The target is the acyl carrier protein of Henriciella sp.

Target sequence: MIGNQENTAEQDSSTVTSLEIGVQIKQFVLERFPAFVGTSLDATTPLLEDGEIDSLGAIELVNFLEESFDIEMEDKDFVPENLETISALSELVISKLDK

Starting minibinder sequence: SKKKKKKLSKEEREKLAYRLYLIMIFRRAIKKIKRKKKRKKKVSKKEVKKALKEIFKLSKEPNAYEILKKIAKKYDVNYEEFIIYVAKELQ

Predicted starting complex, target first:
């Protein structure tokens, strides 16, 4: 009775849903940028327009995505459609994991 | 009229796009400088001053000097090389 062909090919665990990714991103945002605590931060809240996340913070957020989800950001990814909300960030992460 | 969440105007989206472009440039500069740790390059003070002037024109952020210094310090890259590289990538 041997079922250990478990090749850790469980990179299917990398098929983490957009929701689970969004929760981790939200957690990072709240921890790093306390100004969002007590706000109505949700998946569609604009993150970058009001100055709460400065240029250093934005770099840290991007590096967090790379490190936490083991993805690599490309130059073409740096557009508002990919980075302006938690939902956009989650979709970007998923697209990179599917490759 | 109320305190309604408003979507970004066209102008606000353009500013955001440019800001993200700058962030991309900053990250690229950090990676390139870390990759070449040889430090053979000399940086003229005139080039540094010119580069800062160009970055200021484009940034509009208050305390841009402090932000650029914080970035360079956080990622352990030479400040003068960082701003020269950024200005060069901007054009």
């Amino acid at each position: 009775m041997i079922g250990n062909q478990e090749n850790t090919a469980e990179q299917d665990s990398s098929t983490v849903t957009s929701l689970e990714i969004g929760v981790q991103i939200k957690q990072f945002v709240l921890e790093r940028f306390p100004a969002f605590v007590g706000t109505s931060l949700d998946a569609t809240t604009p993150l970058l327009e009001d100055g709460e996340i400065d240029s250093l913070g934005a770099i840290e957020l991007v590096n967090f995505l790379e490190e936490s989800f083991d993805i690599e950001m490309e130059d073409k990814d740096f557009v508002p459609e990919n980075l302006e909300t938690i939902s956009a960030l989650s979709e970007l992460v998923i697209s990179k994991l599917d490759k | 009229s109320k305190k309604k969440k408003k979507k970004l105007s066209k102008e606000e989206r353009e500013k955001l796009a440019y800001r993200l472009y700058l962030i991309m440039i900053f990250r690229r500069a950090i990676k390139k400088i870390k990759r070449k740790k040889k430090r053979k390059k000399k940086v003229s003070k005139k080039e540094v001053k010119k580069a800062l002037k160009e970055i200021f024109k484009l940034s509009k952020e208050p305390n841009a000097y402090e932000i650029l210094k914080k970035i360079a310090k956080k990622y352990d890259v030479n400040y003068e090389e960082f701003i020269i590289y950024v200005a060069k990538e901007l054009q």

All structures and binding effects below are computed, not measured, and await experimental confirmation.

## Variant 1

The binder takes the swaps R19F and L22F. Its R19 hydrogen-bonds to the backbone of target L48 and I53, while its L22 has no stable contact. Predicted affinity goes up, and both swaps carry forward. F19 lies against target D54, S55 and A58, and F22 stays unengaged. Aromatic packing at 19 may explain the gain, though neither swap is tested alone.

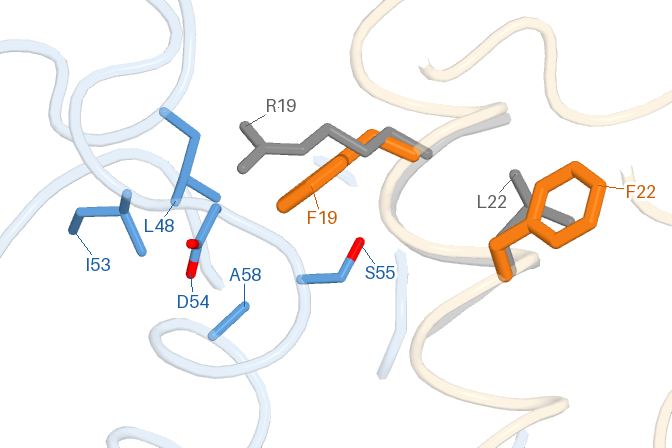
R19F and L22F near target L48, I53, D54, S55 and A58, with old side chains gray, new ones orange and target residues blue. Each close-up shows one of several predicted models, with close polar atoms joined by dashes; a bond that most other predictions lack is treated as absent in the text.

## Variant 2

A17H and I71A alter binder residues resting on target P80 and on L56 and I59, respectively. Against the running best, the pair is predicted to make a much poorer binder. Both new residues only graze the target, and binder K74 loses target L56. Alanine is probably too short for this hydrophobic patch, and histidine may fit poorly beside the proline.

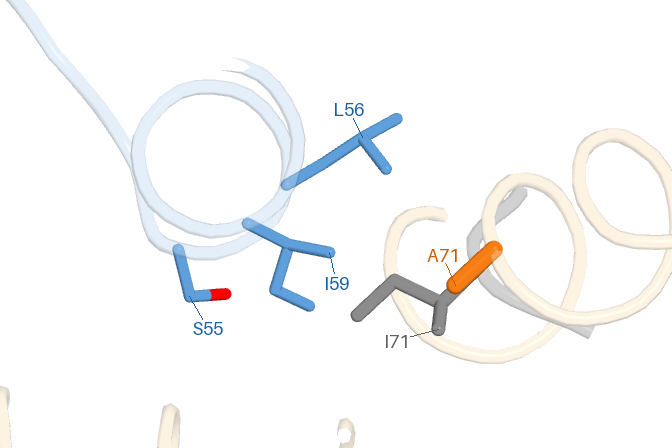
I71A beside target S55, L56 and I59.

## Variant 3

L16F, M24A, F26N and E61N come together. The first three old residues touch target L48 and P80, D75 and F78, and S55 and I59, respectively; the fourth hydrogen-bonds to S55. The prediction is a probable impairment. F16 adds target E49 and E84, but A24 loses D75, and N26 and N61 both lose S55. These losses plausibly outweigh the added packing.

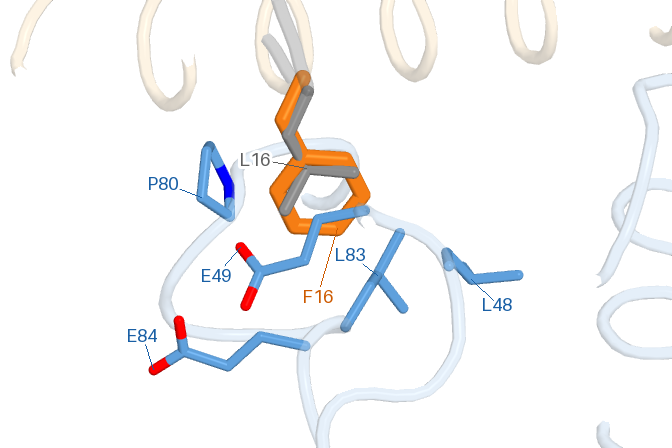
L16F among target L48, E49, P80 and E84.

## Variant 4

F26R and K70R replace the binder's ring on target S55 and I59 and its lysine on target L56. The computed call is far worse. R26 keeps only I59, and R70 disengages. A charged group may be a poor substitute for a ring covering isoleucine.

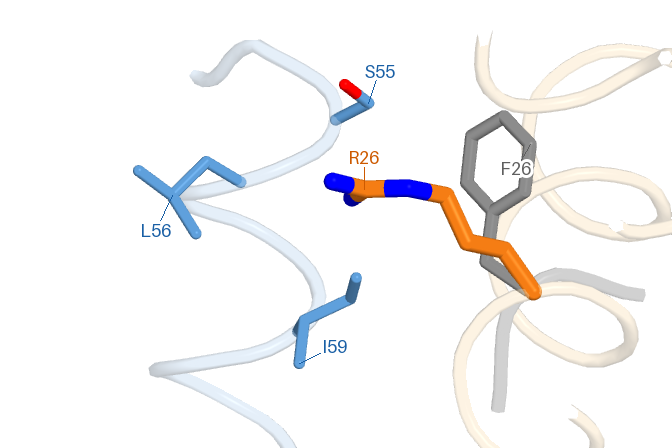
F26R beside target S55, L56 and I59.

## Variant 5

M24F and R28E change a methionine touching target D75 and F78 and an arginine salt-bridged to D75. Predicted binding is greatly weakened relative to the running best. No reliable bound arrangement emerges, so repulsion between binder E28 and target D75 is only an inference.

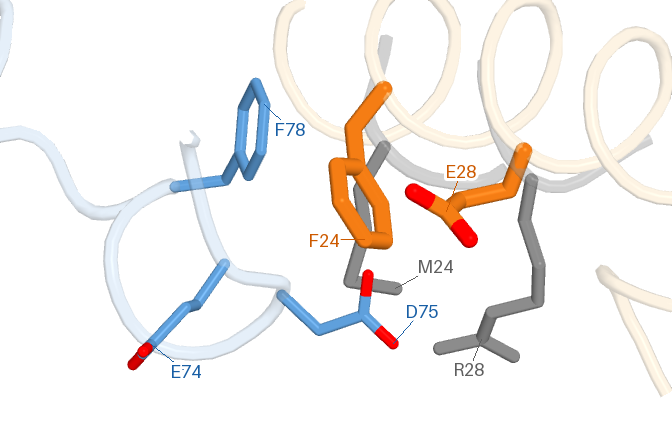
M24F and R28E overlaid on the earlier pose, near target E74, D75 and F78.

## Variant 6

K7D changes an unengaged binder loop residue, and I23V shortens a side chain touching target S55, A58, I59 and F78. Predicted affinity rises, and both swaps are kept. V23 retains the same partners, D7 stays free, and binder L20 gains contact with target L48. The contacts do not clearly explain the improvement.

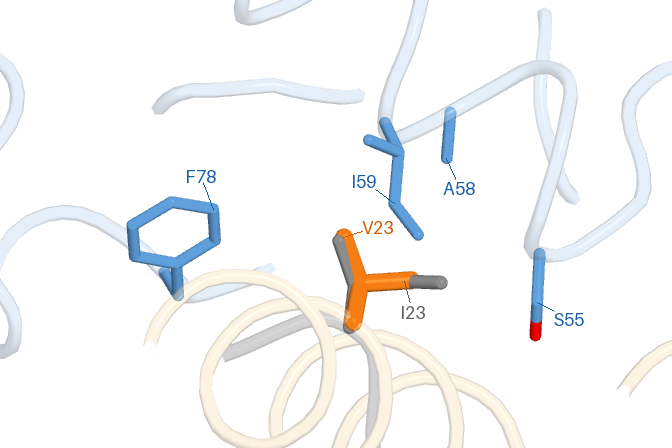
I23V among target S55, A58, I59 and F78.

## Variant 7

The swaps are K3R, K5A, V23I and R27G. The lysines skim target T44 and P46, and the valine sits by A58. Binder R27 lies along target I59, V62 and F78, hydrogen-bonds to N63 and pairs with E66. The set is predicted to leave a far poorer binder. R3 and A5 reach target E49 and E84, and I23 keeps the valine's partners, but G27 contacts nothing and binder F26 and E61 lose interactions with target S55. Removing the arginine is the likeliest cause, and glycine may also loosen the helix.

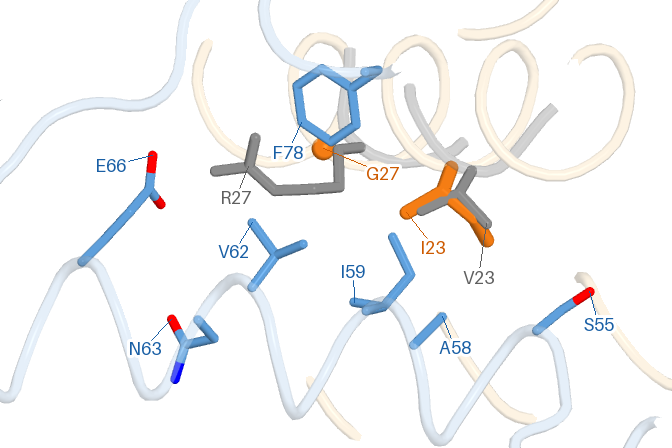
V23I and R27G facing target A58, I59, V62, N63, E66 and F78.

## Variant 8

V23T, M24Y, F26A and R27H rework the binder helix where it meets target S55, I59, E66 and F78. Modelling indicates a probable impairment. T23 and H27 hydrogen-bond to target S55 and E66, and Y24 keeps D75 and F78. However, H27 misses target N63 and F78, A26 scarcely reaches I59, and binder R28 and E61 lose their polar links. Shorter side chains at 26 and 27 may cover too little surface.

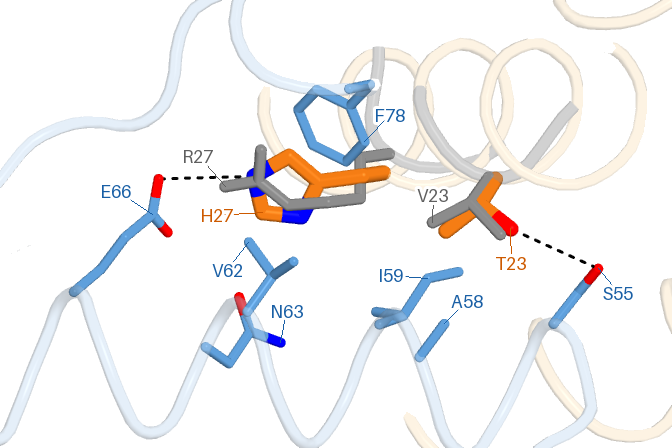
R27H and V23T near target S55, I59, V62 and E66.

## Variant 9

M24L and Y75K replace the methionine on target D75 and F78 and a tyrosine that touches target I59 and hydrogen-bonds to N63. The predicted call is much worse. The complex cannot be placed with confidence. Losing the tyrosine's ring and hydroxyl could matter, but the swaps are not separated.

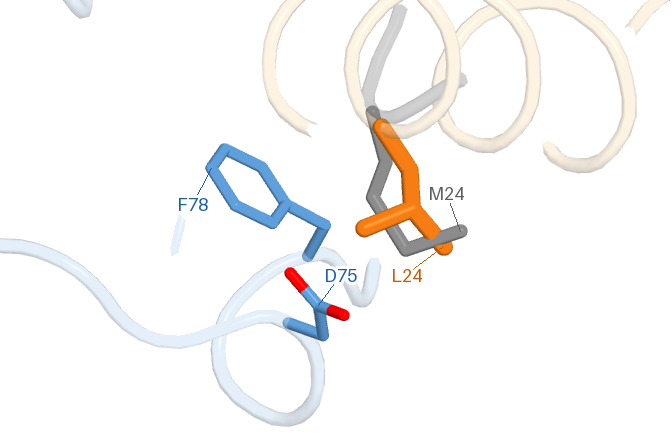
M24L beside target D75 and F78.

## Variant 10

M24F is paired with E61Q, changing the residue on target D75 and F78 and the glutamate hydrogen-bonded to target S55. Predicted binding is essentially unchanged, and the running best stands. F24 keeps both partners, Q61 detaches and binder R28 loses its salt bridge, while binder R13 and K70 pair with target E81 and D54. Gains and losses may cancel. The apparent tolerance of F24 points toward R28E as the problem in variant 5.

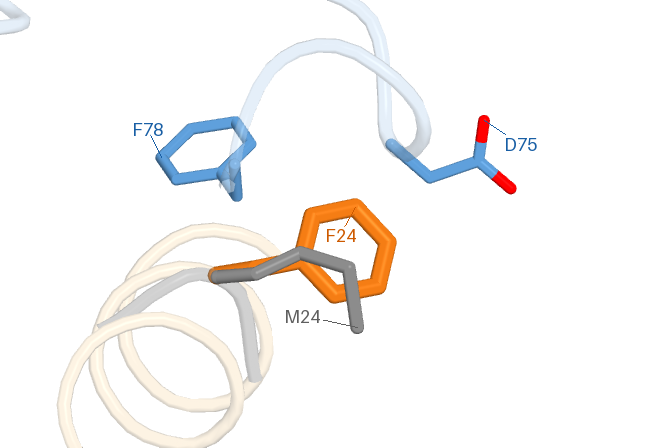
M24F beside target D75 and F78.

## Variant 11

L8R and F26H replace nonpolar binder residues on target E49 and on S55 and I59, respectively. Predicted affinity drops sharply. R8 forms no lasting contact despite its complementary charge, and H26 keeps only I59. As in earlier variants, position 26 appears to prefer phenylalanine.

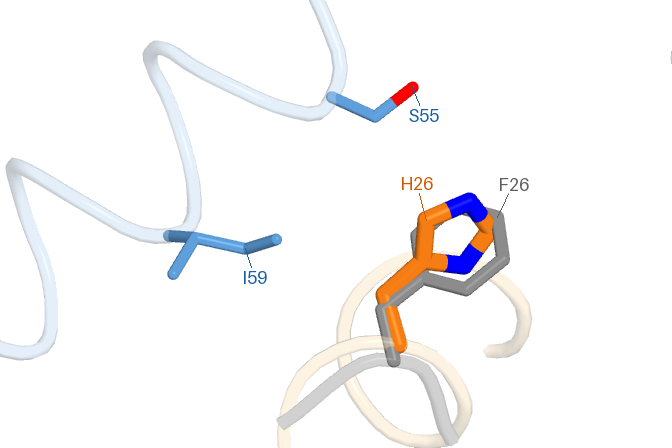
F26H beside target S55 and I59.

## Variant 12

K5L, A17S, L20I and M24F are combined. The old residues respectively skim target P46, touch P80, fill the patch of L48, F78, V79, P80 and L83, and meet D75 and F78. The set is predicted to make a better binder and becomes the running best. I20 and F24 keep their predecessors' partners, while S17 and binder V23 lose some contact. L5 settles on target P80 and E81, and binder K2 gains target T45, P46 and a salt bridge to D50. A better-anchored N-terminal loop may contribute, but no single swap can be credited.

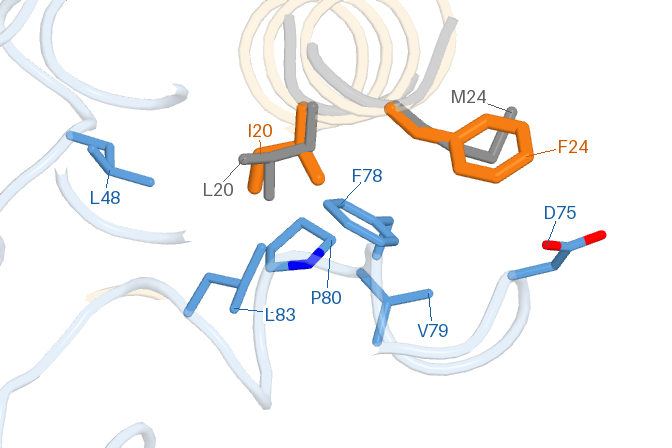
L20I and M24F against target L48, D75, F78, V79, P80 and L83.

## Variant 13

The swaps are L8F, F19L, F24Y and K74L. Binder L8 brushes target E49, F19 covers L48, D54, S55 and A58, and F24 meets D75 and F78. Binder K74 touches target L56 and pairs with E60. A large impairment is expected. F8 engages target P46 and E49, and Y24 keeps its partners, but L19 loses A58 and L74 loses the salt bridge. These losses, with fewer links from binder K2 and K3, probably share responsibility.

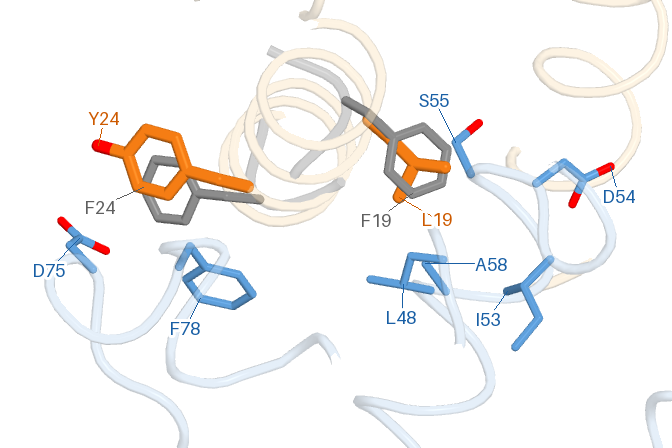
F19L and F24Y near target L48, D54, S55, A58, D75 and F78.

## Variant 14

K3R and K74L replace one lysine with a backbone hydrogen bond to target E49 and another spanning target L56 and E60. The modelled call is far worse. R3 and neighbouring binder K2 disengage, and L74 merely touches E60. Leucine cannot balance that charge, which may compound the release of the loop.

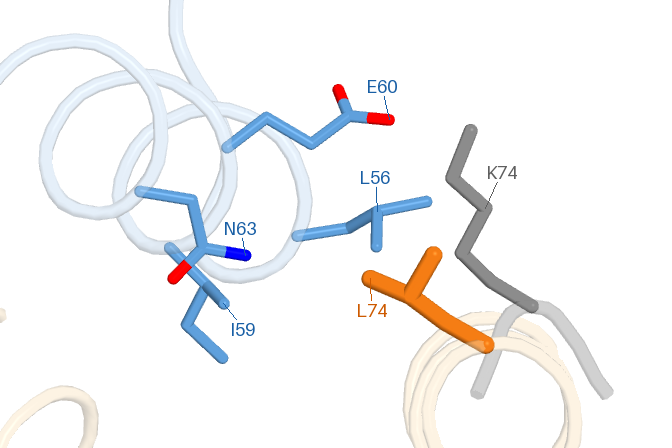
K74L near target L56, I59, E60 and N63.

## Variant 15

L5A, I20L, E61Q and Y65K affect binder residues on target P80 and E81, in the patch around F78, on S55, and outside the interface, respectively. Predicted binding is weakened relative to the running best. L20 keeps the patch and K65 stays free, but A5 and Q61 make only glancing contact, and binder K2 detaches. Looser loop attachment is a plausible reason.

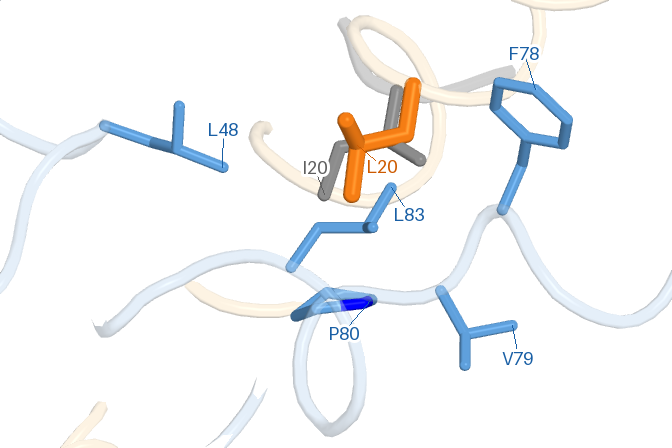
I20L among target L48, F78, V79, P80 and L83.

## Variant 16

K2R and F19W enlarge the lysine on target T45, P46 and D50 and the ring on target L48, D54, S55 and A58. Predicted affinity goes down. W19 adds target I53 and a hydrogen bond to S55, while R2 lies on target F36 and P46 without the D50 salt bridge. That loss, or crowding by tryptophan, may outweigh the new contacts.

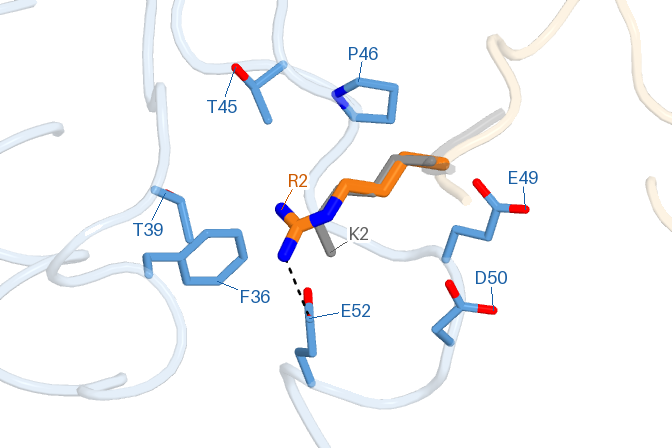
K2R near target F36, T45, P46 and D50.

## Variant 17

V23L and K74R lengthen binder residues on target A58 and I59 and on L56 and E60, respectively. Against the running best, a poorer binder is predicted. L23 adds target V62 and F78, and R74 preserves the lysine's interactions, but binder K2 and R13 lose their salt bridges. The extra bulk may shift the binder, since the local contacts show no defect.

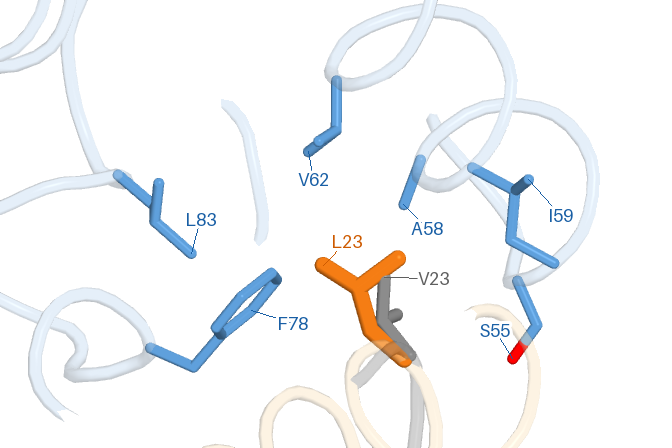
V23L among target A58, I59, V62 and F78.

## Variant 18

F24A, F26Y, R27D and R28P replace the binder's rings on target F78 and I59 and its arginines paired with target E66 and D75. A severe impairment is predicted. No dependable pose is available to show contacts. Aspartate may repel E66, proline may disrupt the helix, and alanine offers little packing.

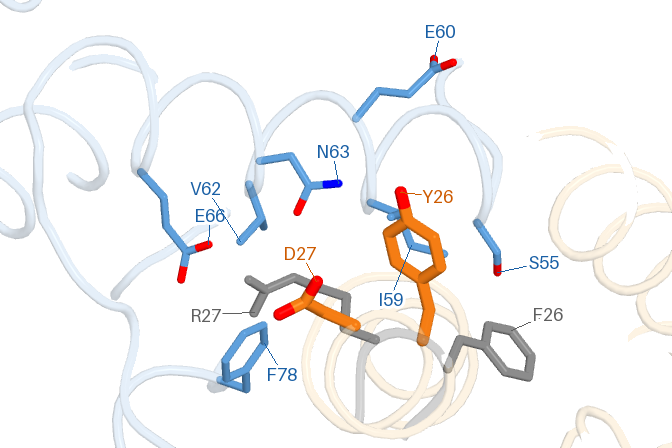
R27D and F26Y overlaid on the earlier pose, near target S55, I59, N63 and E66.

## Final design

Variant 12 is the overall best and is predicted to bind far better than the start, with a confidently modelled interface. It carries K5L, K7D, A17S, R19F, L20I, L22F, I23V and M24F.

Final sequence: SKKKLKDLSKEEREKLSYFIYFVFIFRRAIKKIKRKKKRKKKVSKKEVKKALKEIFKLSKEPNAYEILKKIAKKYDVNYEEFIIYVAKELQ

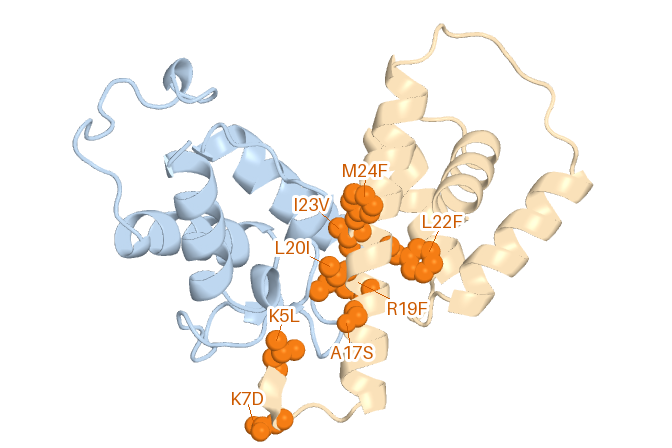
The final complex, with the target pale blue, the binder pale orange and side chains that differ from the start as orange spheres.

Because every variant combines swaps, preferences at single positions are inferred. The predictions favor a nonpolar face on the binder's first helix, covering target L48, A58, I59, F78 and P80. It has phenylalanine at 19 and 26, leucine at 16, isoleucine or leucine at 20, a compact valine at 23, and phenylalanine or methionine at 24. Binder I71 and Y75 extend this cover over target L56 and I59.

Around that core, they favor positive side chains facing acids: binder R27, R28, K74 and K2 with target E66, D75, E60 and D50, respectively. Binder E61 supplies hydrogen bonds to target S55, and binder L5 rests the N-terminal loop on target P80. The predictions disfavor small or polar replacements at binder 26, truncation at 71, extra bulk at 19 or 23, loss of the positive charges, and glycine or proline in the contacting helix.